The binder covered a patch on a nuclease from Oxynema where loops bearing exposed aromatic and acidic side chains met short stretches of helix and the edge of a strand. Predictions supplied every structure and every gain or loss in binding, and no measurement confirmed them.

Target sequence: MSDLSLNEIVDQLRELTRDLYWFSESDYAWEVRILPEATIAPETVRQQSQKPANAEIETVEFDPFFQRAVEEKDWYGDRERETVGRYRQLVQFLQENLHDLIVYRVGAIEVEIFVFGKTKTGEVVGLNTISVET

Starting binder, a 73-residue minibinder: SPRGNRTGKEAEDDAWYRNLRLRMARRFRARARRRPAVAGLANRYAELLERYAEAGDFHNAMQMIYALKALLR

Folding the sequences together gives this model.
């Protein structure tokens, strides 16, 4: 396993998420977040969130969060299979290059999603999107 | 129908996809109301989306979603 620098991880995350959308009631792109001096904690999520300070924060385990995104269903066509392939590559990259992976969900309806992990040198890096859930 | 006995997990997954598709149809209908020039066609696609979702035909439901996204772009 070769160790990527923070900048290399960020560059690859941007490429891996180019034109990739989180599929919910509406589609949202992913944004890369770089928090080199932060910790992985709810306070970090509060600082990154656009929601009011009293919005609920929920944690979700990394693997269950991505389960449907990496699963091929029998009714999938070519577009859906391509997206599964993209998510499998993204999930593999995150698992190989970051540790302490966790997902935060903030608020309701237009739920903010933060996927955070730590590099081997301790920097917090992650991804942010929105899941529409009415 | 080609449905055999489904596991509880498979039934849960089907319900999840059906319910998501029905909520998406509601959102598309709301967008259509703001787009009079295409509202008639958009509402017909949304109706098909609902029918496919209720029938568990998630492939064709997905085709209606793509058509609606293109129409309402």
């Amino acid at each position: 396993m070769s160790d990527l620098s923070l900048n290399e991880i960020v560059d690859q995350l941007r490429e891996l998420t180019r034109d990739l959308y989180w599929f919910s009631e509406s589609d949202y792109a992913w944004e890369v977040r770089i928090l080199p001096e932060a910790t992985i904690a709810p306070e970090t999520v509060r600082q990154q969130s656009q929601k009011p300070a009293n919005a609920e924060i929920e944690t979700v385990e990394f693997d269950p969060f991505f389960q449907r995104a990496v699963e091929e269903k029998d009714w999938y066509g070519d577009r859906e299979r391509e997206t599964v392939g993209r998510y499998r590559q993204l999930v593999q990259f995150l698992q190989e290059n970051l540790h302490d992976l966790i997902v935060y969900r903030v608020g309701a309806i237009e739920v903010e999603i933060f996927v955070f992990g730590k590099t081997k040198t301790g920097e917090v890096v992650g991804l942010n999107t929105i899941s529409v859930e009415t | 129908s080609p449905r055999g006995n489904r596991t509880g997990k498979e039934a849960e997954d089907d319900a999840w996809y059906r319910n998501l598709r029905l909520r998406m149809a509601r959102r598309f209908r709301a967008r259509a109301r703001r787009r009079p020039a295409v509202a008639g066609l958009a509402n017909r696609y949304a109706e098909l989306l609902e029918r496919y979702a209720e029938a568990g035909d998630f492939h064709n439901a997905m085709q209606m979603i793509y058509a609606l996204k293109a129409l309402l772009r």

The binder's first and third helices lay against the target's loop from Phe23 to Asp27 and its segment from Gln67 to Glu80. All mutations were in the binder. Each mutant was made from the best design so far, and its mutations were carried forward only if it beat that design.

The first mutant combined R27Q and Y66H. Arg27 had rested against the target's Glu25 and Val132, while Tyr66 lay against the target's Arg79 and hydrogen-bonded to Glu80. Against the starting design, predicted binding was worse. His66 hydrogen-bonded to the target's Arg79 and Glu80, but Gln27 only grazed Glu25 and Thr134, so lost packing may have contributed.

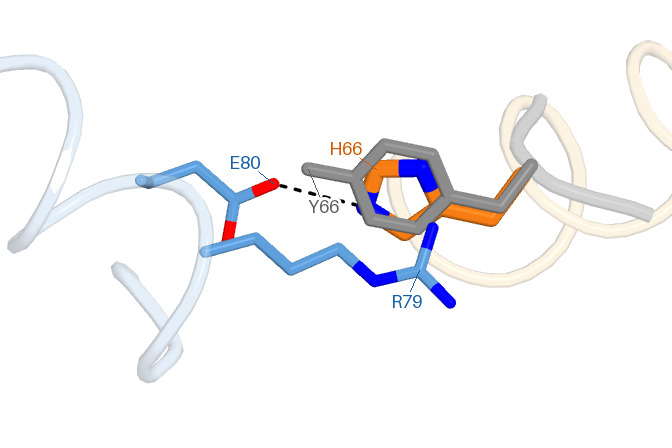
Y66H beside the target's Arg79 and Glu80, with the old side chain gray, the new one orange and target residues blue. The close-ups each come from a single predicted structure, whose polar contacts are dashed; the description keeps to bonds found in a majority of the models.

Next came Y17L, L20I and Y66E. Tyr17 had lain against the target's Lys73 and Trp75, Leu20 against Phe23, Ser24 and Glu25, and Tyr66 against Arg79. The mutant was predicted to hold on far more loosely than the best design so far. It had no reliable placement on the target, perhaps because aromatic rings had vanished from both contacting helices.

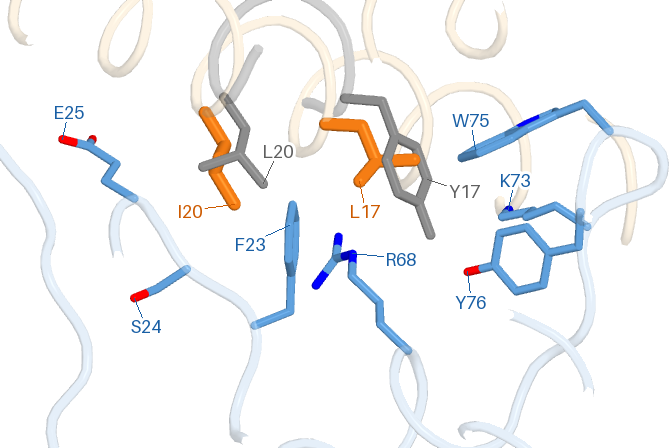
Y17L and L20I near the target's Phe23, Glu25, Lys73 and Trp75.

R27L and H59V changed the arginine beside the target's Glu25 and Val132 and a histidine that hydrogen-bonded to the backbone of Trp75. I'd call this pair a predicted loser. Leu27 reached only the target's Glu25, and Val59 touched Trp75 but had no side-chain group for hydrogen bonding. New polar contacts elsewhere apparently did not compensate.

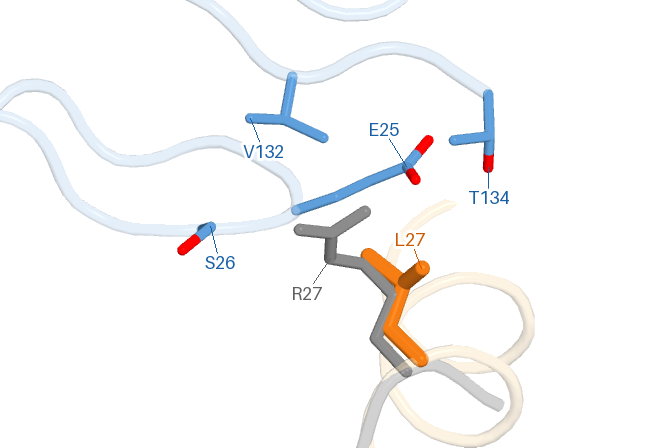
R27L with the target's Glu25, Val132 and Thr134.

M62K and Y66R replaced Met62, which nestled against the target's Phe23 and Glu80, and the tyrosine beside Arg79. The computed outcome was a large loss, with no trustworthy bound arrangement. Positive charges probably sat poorly against the target's nonpolar Phe23 and positive Arg79.

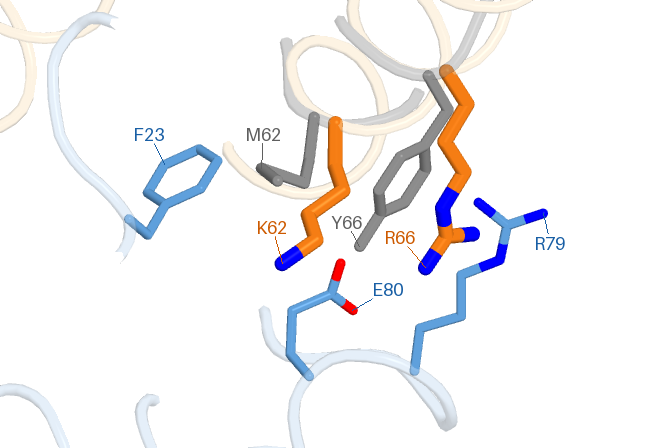
M62K and Y66R laid onto the earlier pose, near the target's Phe23, Arg79 and Glu80.

Another mutant paired L20I with I65F. Leu20 had covered the target's Phe23, Ser24 and Glu25, whereas Ile65 had no consistent partner. Predicted binding was better, and this became the best design so far. Ile20 only brushed the target's Ser24 and Glu25, but Phe65 reached Phe23, Ser26 and Asp27. Elsewhere, the binder's Lys9 gained a salt bridge to the target's Glu71, and Arg23 a hydrogen bond to the target's Thr134 backbone. These gains plausibly outweighed hydrogen bonds lost by the binder's His59 and Tyr66, though neither mutation was tested alone.

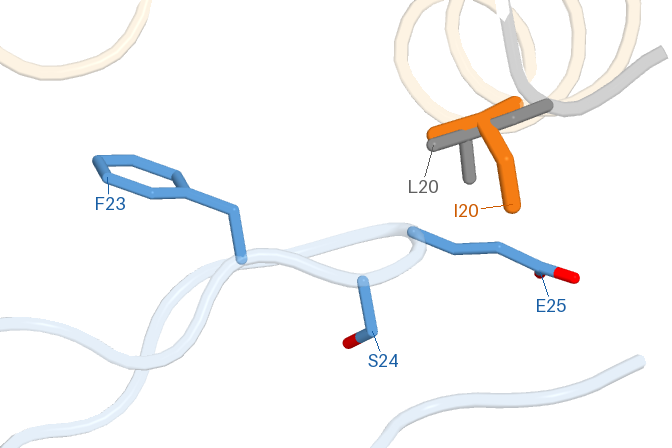
L20I against the target's Phe23, Ser24 and Glu25.

I20Y, M62I and Y66W followed. Ile20 had been in light contact with the target's Ser24 and Glu25, Met62 with its neighbor Tyr66 lay on the target's Phe23, and Tyr66 also met Arg79. Afterward, the modelled grip was much looser and the binder's position uncertain. Larger rings and a stiffer, branched side chain may have crowded the interface.

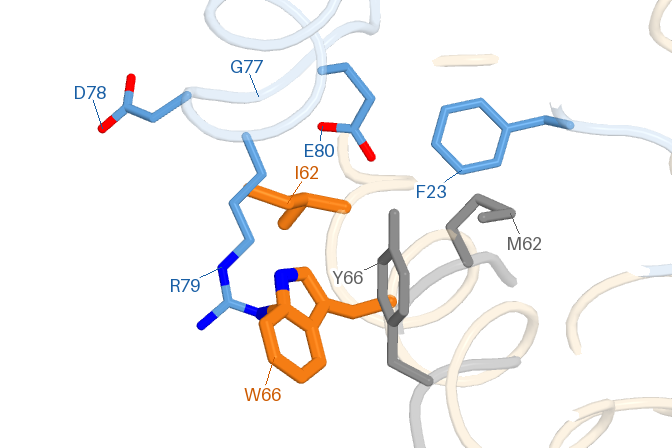
Y66W and M62I near the target's Phe23, Arg79 and Glu80.

R3I and M62Y altered an arginine with no regular target contact and the methionine on the target's Phe23. I'd call this mutant a heavy loser in the predictions. Ile3 found no partner, and Tyr62 touched the target's Phe23, Arg79 and Glu80, while the binder's Arg23 and His59 lost contacts. A rigid ring may have fitted less well than flexible methionine, despite its wider reach.

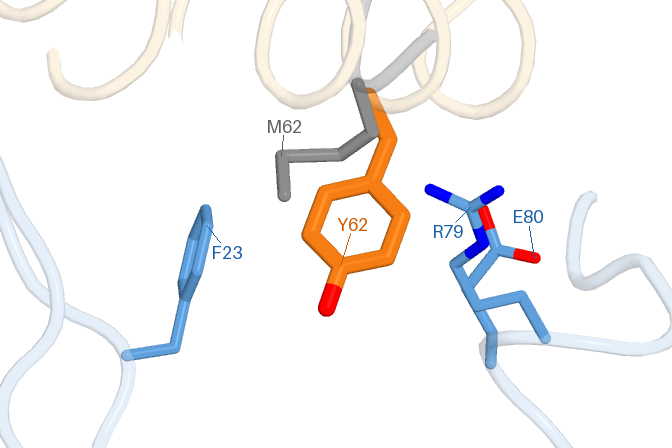
M62Y among the target's Phe23, Arg79 and Glu80.

S1N, K9S and D13Q came together. Ser1 had skimmed the target's Asp74, Lys9 paired with Glu71, and Asp13 formed salt bridges with Arg68 and Lys73. The predicted outcome was a large loss, and no dependable pose emerged. Removing the charges that complemented this part of the target was a likely cause.

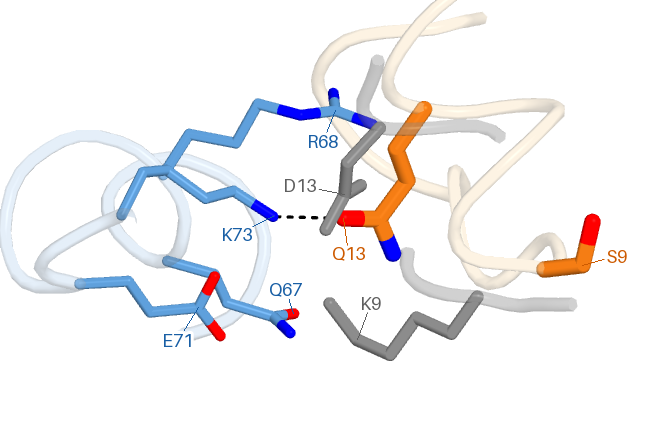
D13Q and K9S near the target's Arg68, Glu71 and Lys73.

S1K and R23S changed the serine near the target's Asp74 and an arginine that formed a salt bridge with Glu25 and hydrogen-bonded to Thr134. Relative to the best design so far, computed binding was worse. Lys1 had no lasting contact. Ser23 still hydrogen-bonded to the target's Glu25 and Thr134, but without the salt bridge, which may or may not have mattered.

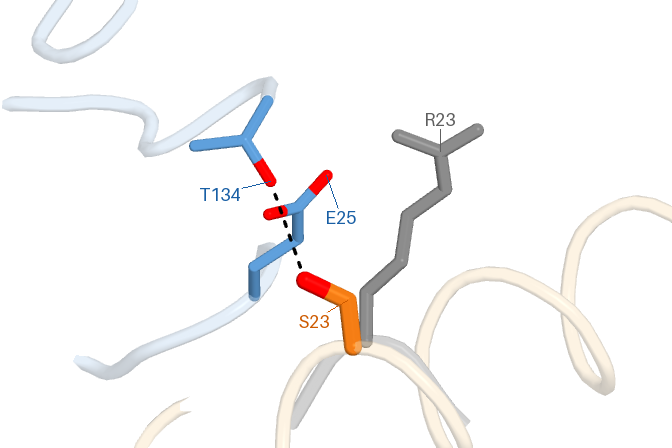
R23S beside the target's Glu25 and Thr134.

R23K and H59R revisited that arginine along with His59, which by then hydrogen-bonded to the target's Glu80. The binder was predicted to hold on more loosely. Lys23 preserved the salt bridge and the bond to the target's Thr134 backbone, but Arg59 left Glu80 and merely grazed Trp75 and Gly77. Position 59 therefore seemed the likelier source of trouble.

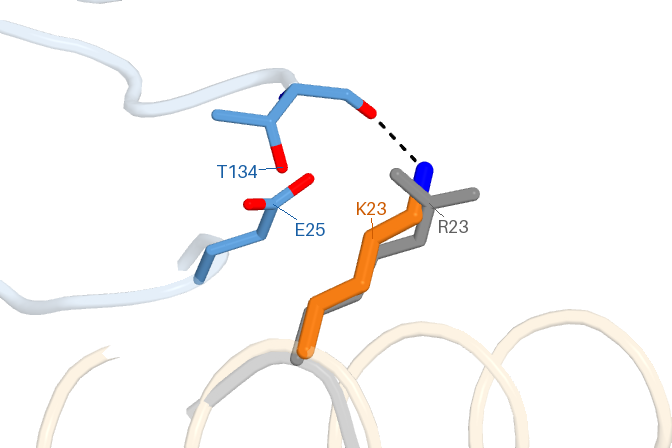
R23K beside the target's Glu25 and Thr134.

In R6F with Y17M, Arg6 had lacked a stable partner, while Tyr17 lay against the target's Lys73 and Trp75 and hydrogen-bonded to Tyr76. I'd count this as a loser for predicted binding. The binder shifted, with Phe6 meeting the target's Ser24 and Glu133, and Met17 still touching Lys73 and Trp75. The move broke salt bridges to the target's Glu71 and Arg68, probably costing more than the new packing offered.

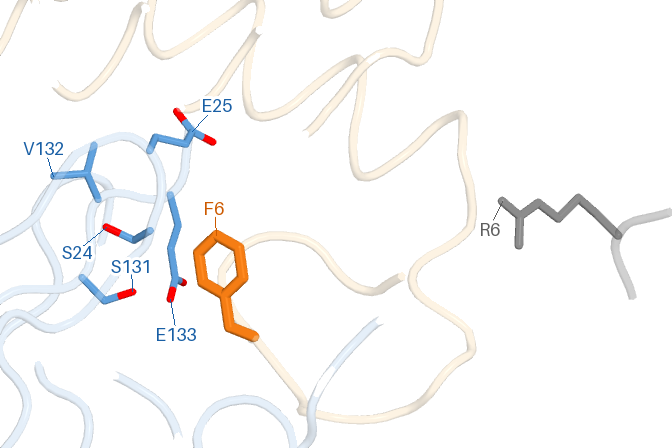
R6F near the target's Ser24 and Glu133, with the old binder laid onto the new pose.

D13Q returned alongside F65N and Y66D. Asp13 had paired with the target's Arg68 and Lys73, Phe65 covered Phe23, Ser26 and Asp27, and Tyr66 covered Phe23 and Arg79. The result was a steep predicted loss, with no convincing docked position. Giving up charge pairing and aromatic packing together probably left too little to anchor the binder.

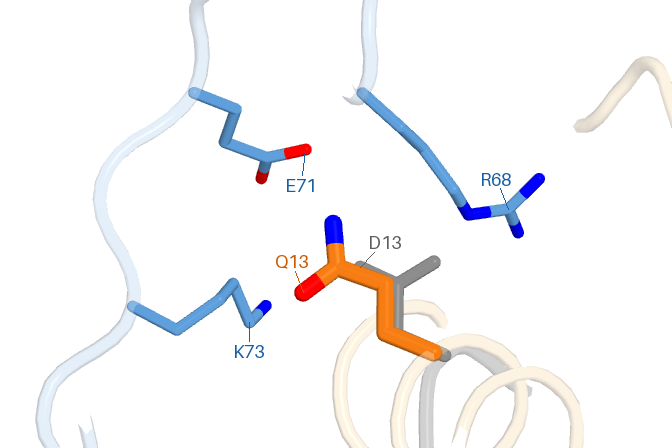
D13Q laid onto the earlier pose, near the target's Arg68, Glu71 and Lys73.

R3M, I20V and H59R replaced the unengaged Arg3, the isoleucine brushing the target's Ser24 and Glu25, and the histidine bonded to Glu80. Modelled binding was far worse. Met3 remained unengaged, Val20 touched the target's Glu25, and Arg59 lay against Trp75. Arginine again failed to replace histidine's hydrogen bond, although the contacts did not explain so large a drop.

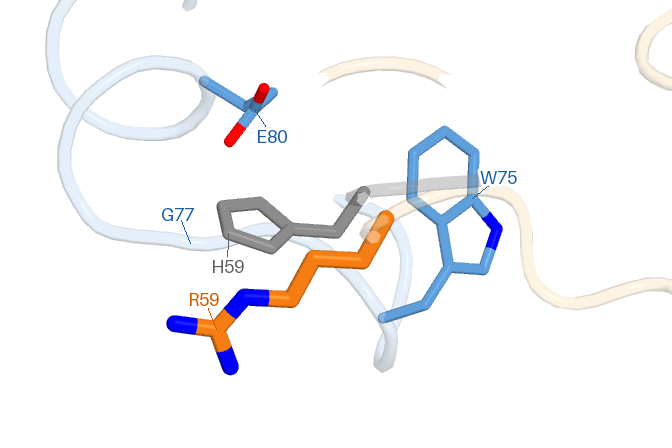
H59R with the target's Trp75, Gly77 and Glu80.

Y17F and R21M came next. Tyr17 had contacted the target's Lys73, Trp75 and Tyr76, while Arg21 scarcely reached Trp75. This mutant was predicted to hold on more tightly, and both mutations were kept. Phe17 gave up the hydrogen bond to the target's Tyr76 but added Phe23 to its packing, and Met21 lightly touched Phe23 and Trp75. The binder's Trp16 and Ile20 also closed onto the target's Phe23. A fuller nonpolar cluster probably helped, even though the binder's His59 let go of the target's Glu80.

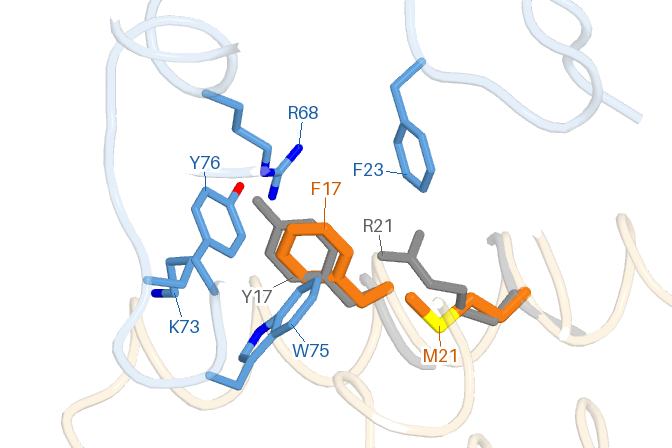
Y17F and R21M near the target's Phe23, Lys73, Trp75 and Tyr76.

W16Q and M62P changed Trp16, which lay on the target's Phe23 and Arg68, and Met62, which lay on Phe23 and Trp75. I'd call this a severe predicted loser, and its pose could not be trusted. Glutamine offered much less nonpolar surface, and proline probably disrupted the third helix.

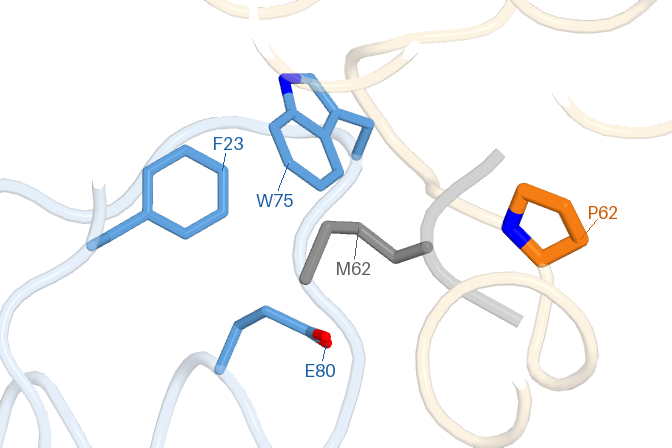
M62P laid onto the earlier pose, near the target's Phe23, Trp75 and Glu80.

R23N, R31Q and F65I were tried together. Arg23 had engaged the target's Glu25 and Thr134, Arg31 had no steady partner, and Phe65 by then only skimmed Asp27. The computed outcome was an improvement, and all three were carried forward. Asn23 hydrogen-bonded to the target's Glu25, and the binder's Arg26 took over bonding to Thr134. Neither Gln31 nor the restored Ile65 held a contact. The contacts did not clearly explain the gain, but the salt bridge from position 23 and the ring at 65 appeared dispensable here.

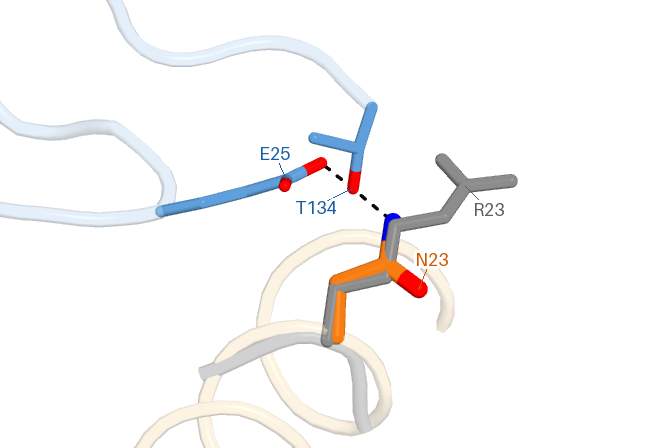
R23N beside the target's Glu25 and Thr134.

E12D and D13L altered a glutamate that grazed the target's Arg68 and the aspartate paired with Arg68 and Lys73. Against the best design so far, predicted binding was worse. Asp12 lost touch, Leu13 kept only packing on the target's Lys73, and the binder's Lys9 parted from Glu71. Like the D13Q mutants, this suggested that position 13 needed its negative charge.

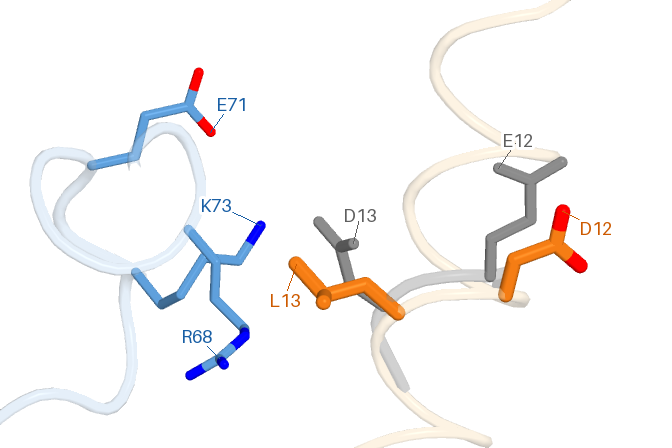
D13L and E12D near the target's Arg68, Glu71 and Lys73.

M24H and K69E replaced Met24, which rested on the target's Phe23 and Glu25, and Lys69, which formed a salt bridge with Asp27. The binder was expected to hold on far more loosely. His24 hardly reached the target's Asp27, Glu69 paired with Arg79 instead, and the binder's Met62 came off the target's Phe23. The replacement salt bridge apparently could not make up for the disturbed nonpolar cluster.

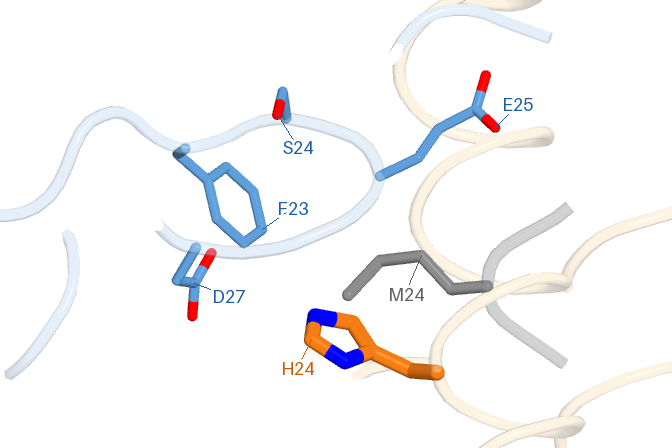
M24H near the target's Phe23, Glu25 and Asp27.

The overall best was the mutant that introduced R23N, R31Q and F65I. It differed from the start by Y17F, L20I, R21M, R23N and R31Q, had a confidently modelled interface, and was predicted to bind far better.

Final binder: SPRGNRTGKEAEDDAWFRNIMLNMARRFRAQARRRPAVAGLANRYAELLERYAEAGDFHNAMQMIYALKALLR

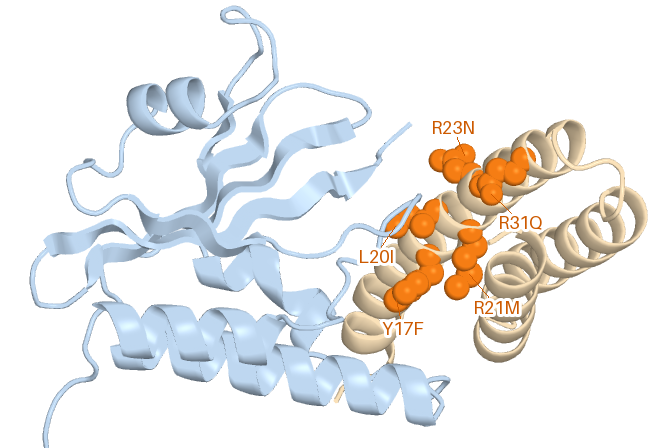
The final complex, with the target pale blue, the binder pale orange and side chains that differ from the start as orange spheres.

Although mutations always came in groups, the predictions favored a consistent arrangement. The target's Phe23 and Trp75 wanted nonpolar cover from the binder's aromatic Trp16, Phe17 and Phe58, branched Ile20, and flexible Met24 and Met62. Around that center, the favored design placed negative Asp13 against the target's Arg68 and Lys73, positive Lys9 against Glu71, and positive Lys69 against Asp27. Hydrogen bonds ran from the binder's Asn23 to the target's Glu25, Arg26 to Thr134, His59 to the Trp75 backbone, and Tyr66 to Glu80, while the binder's Arg27 lay along the target's Glu25.

The predictions argued against neutralizing the binder's Asp13, removing the rings at 16 or 17, or putting polar or charged side chains at 24 or 62. Every mutant that replaced His59, Met62 or Tyr66 also fared worse, even when the new residue made contacts of its own.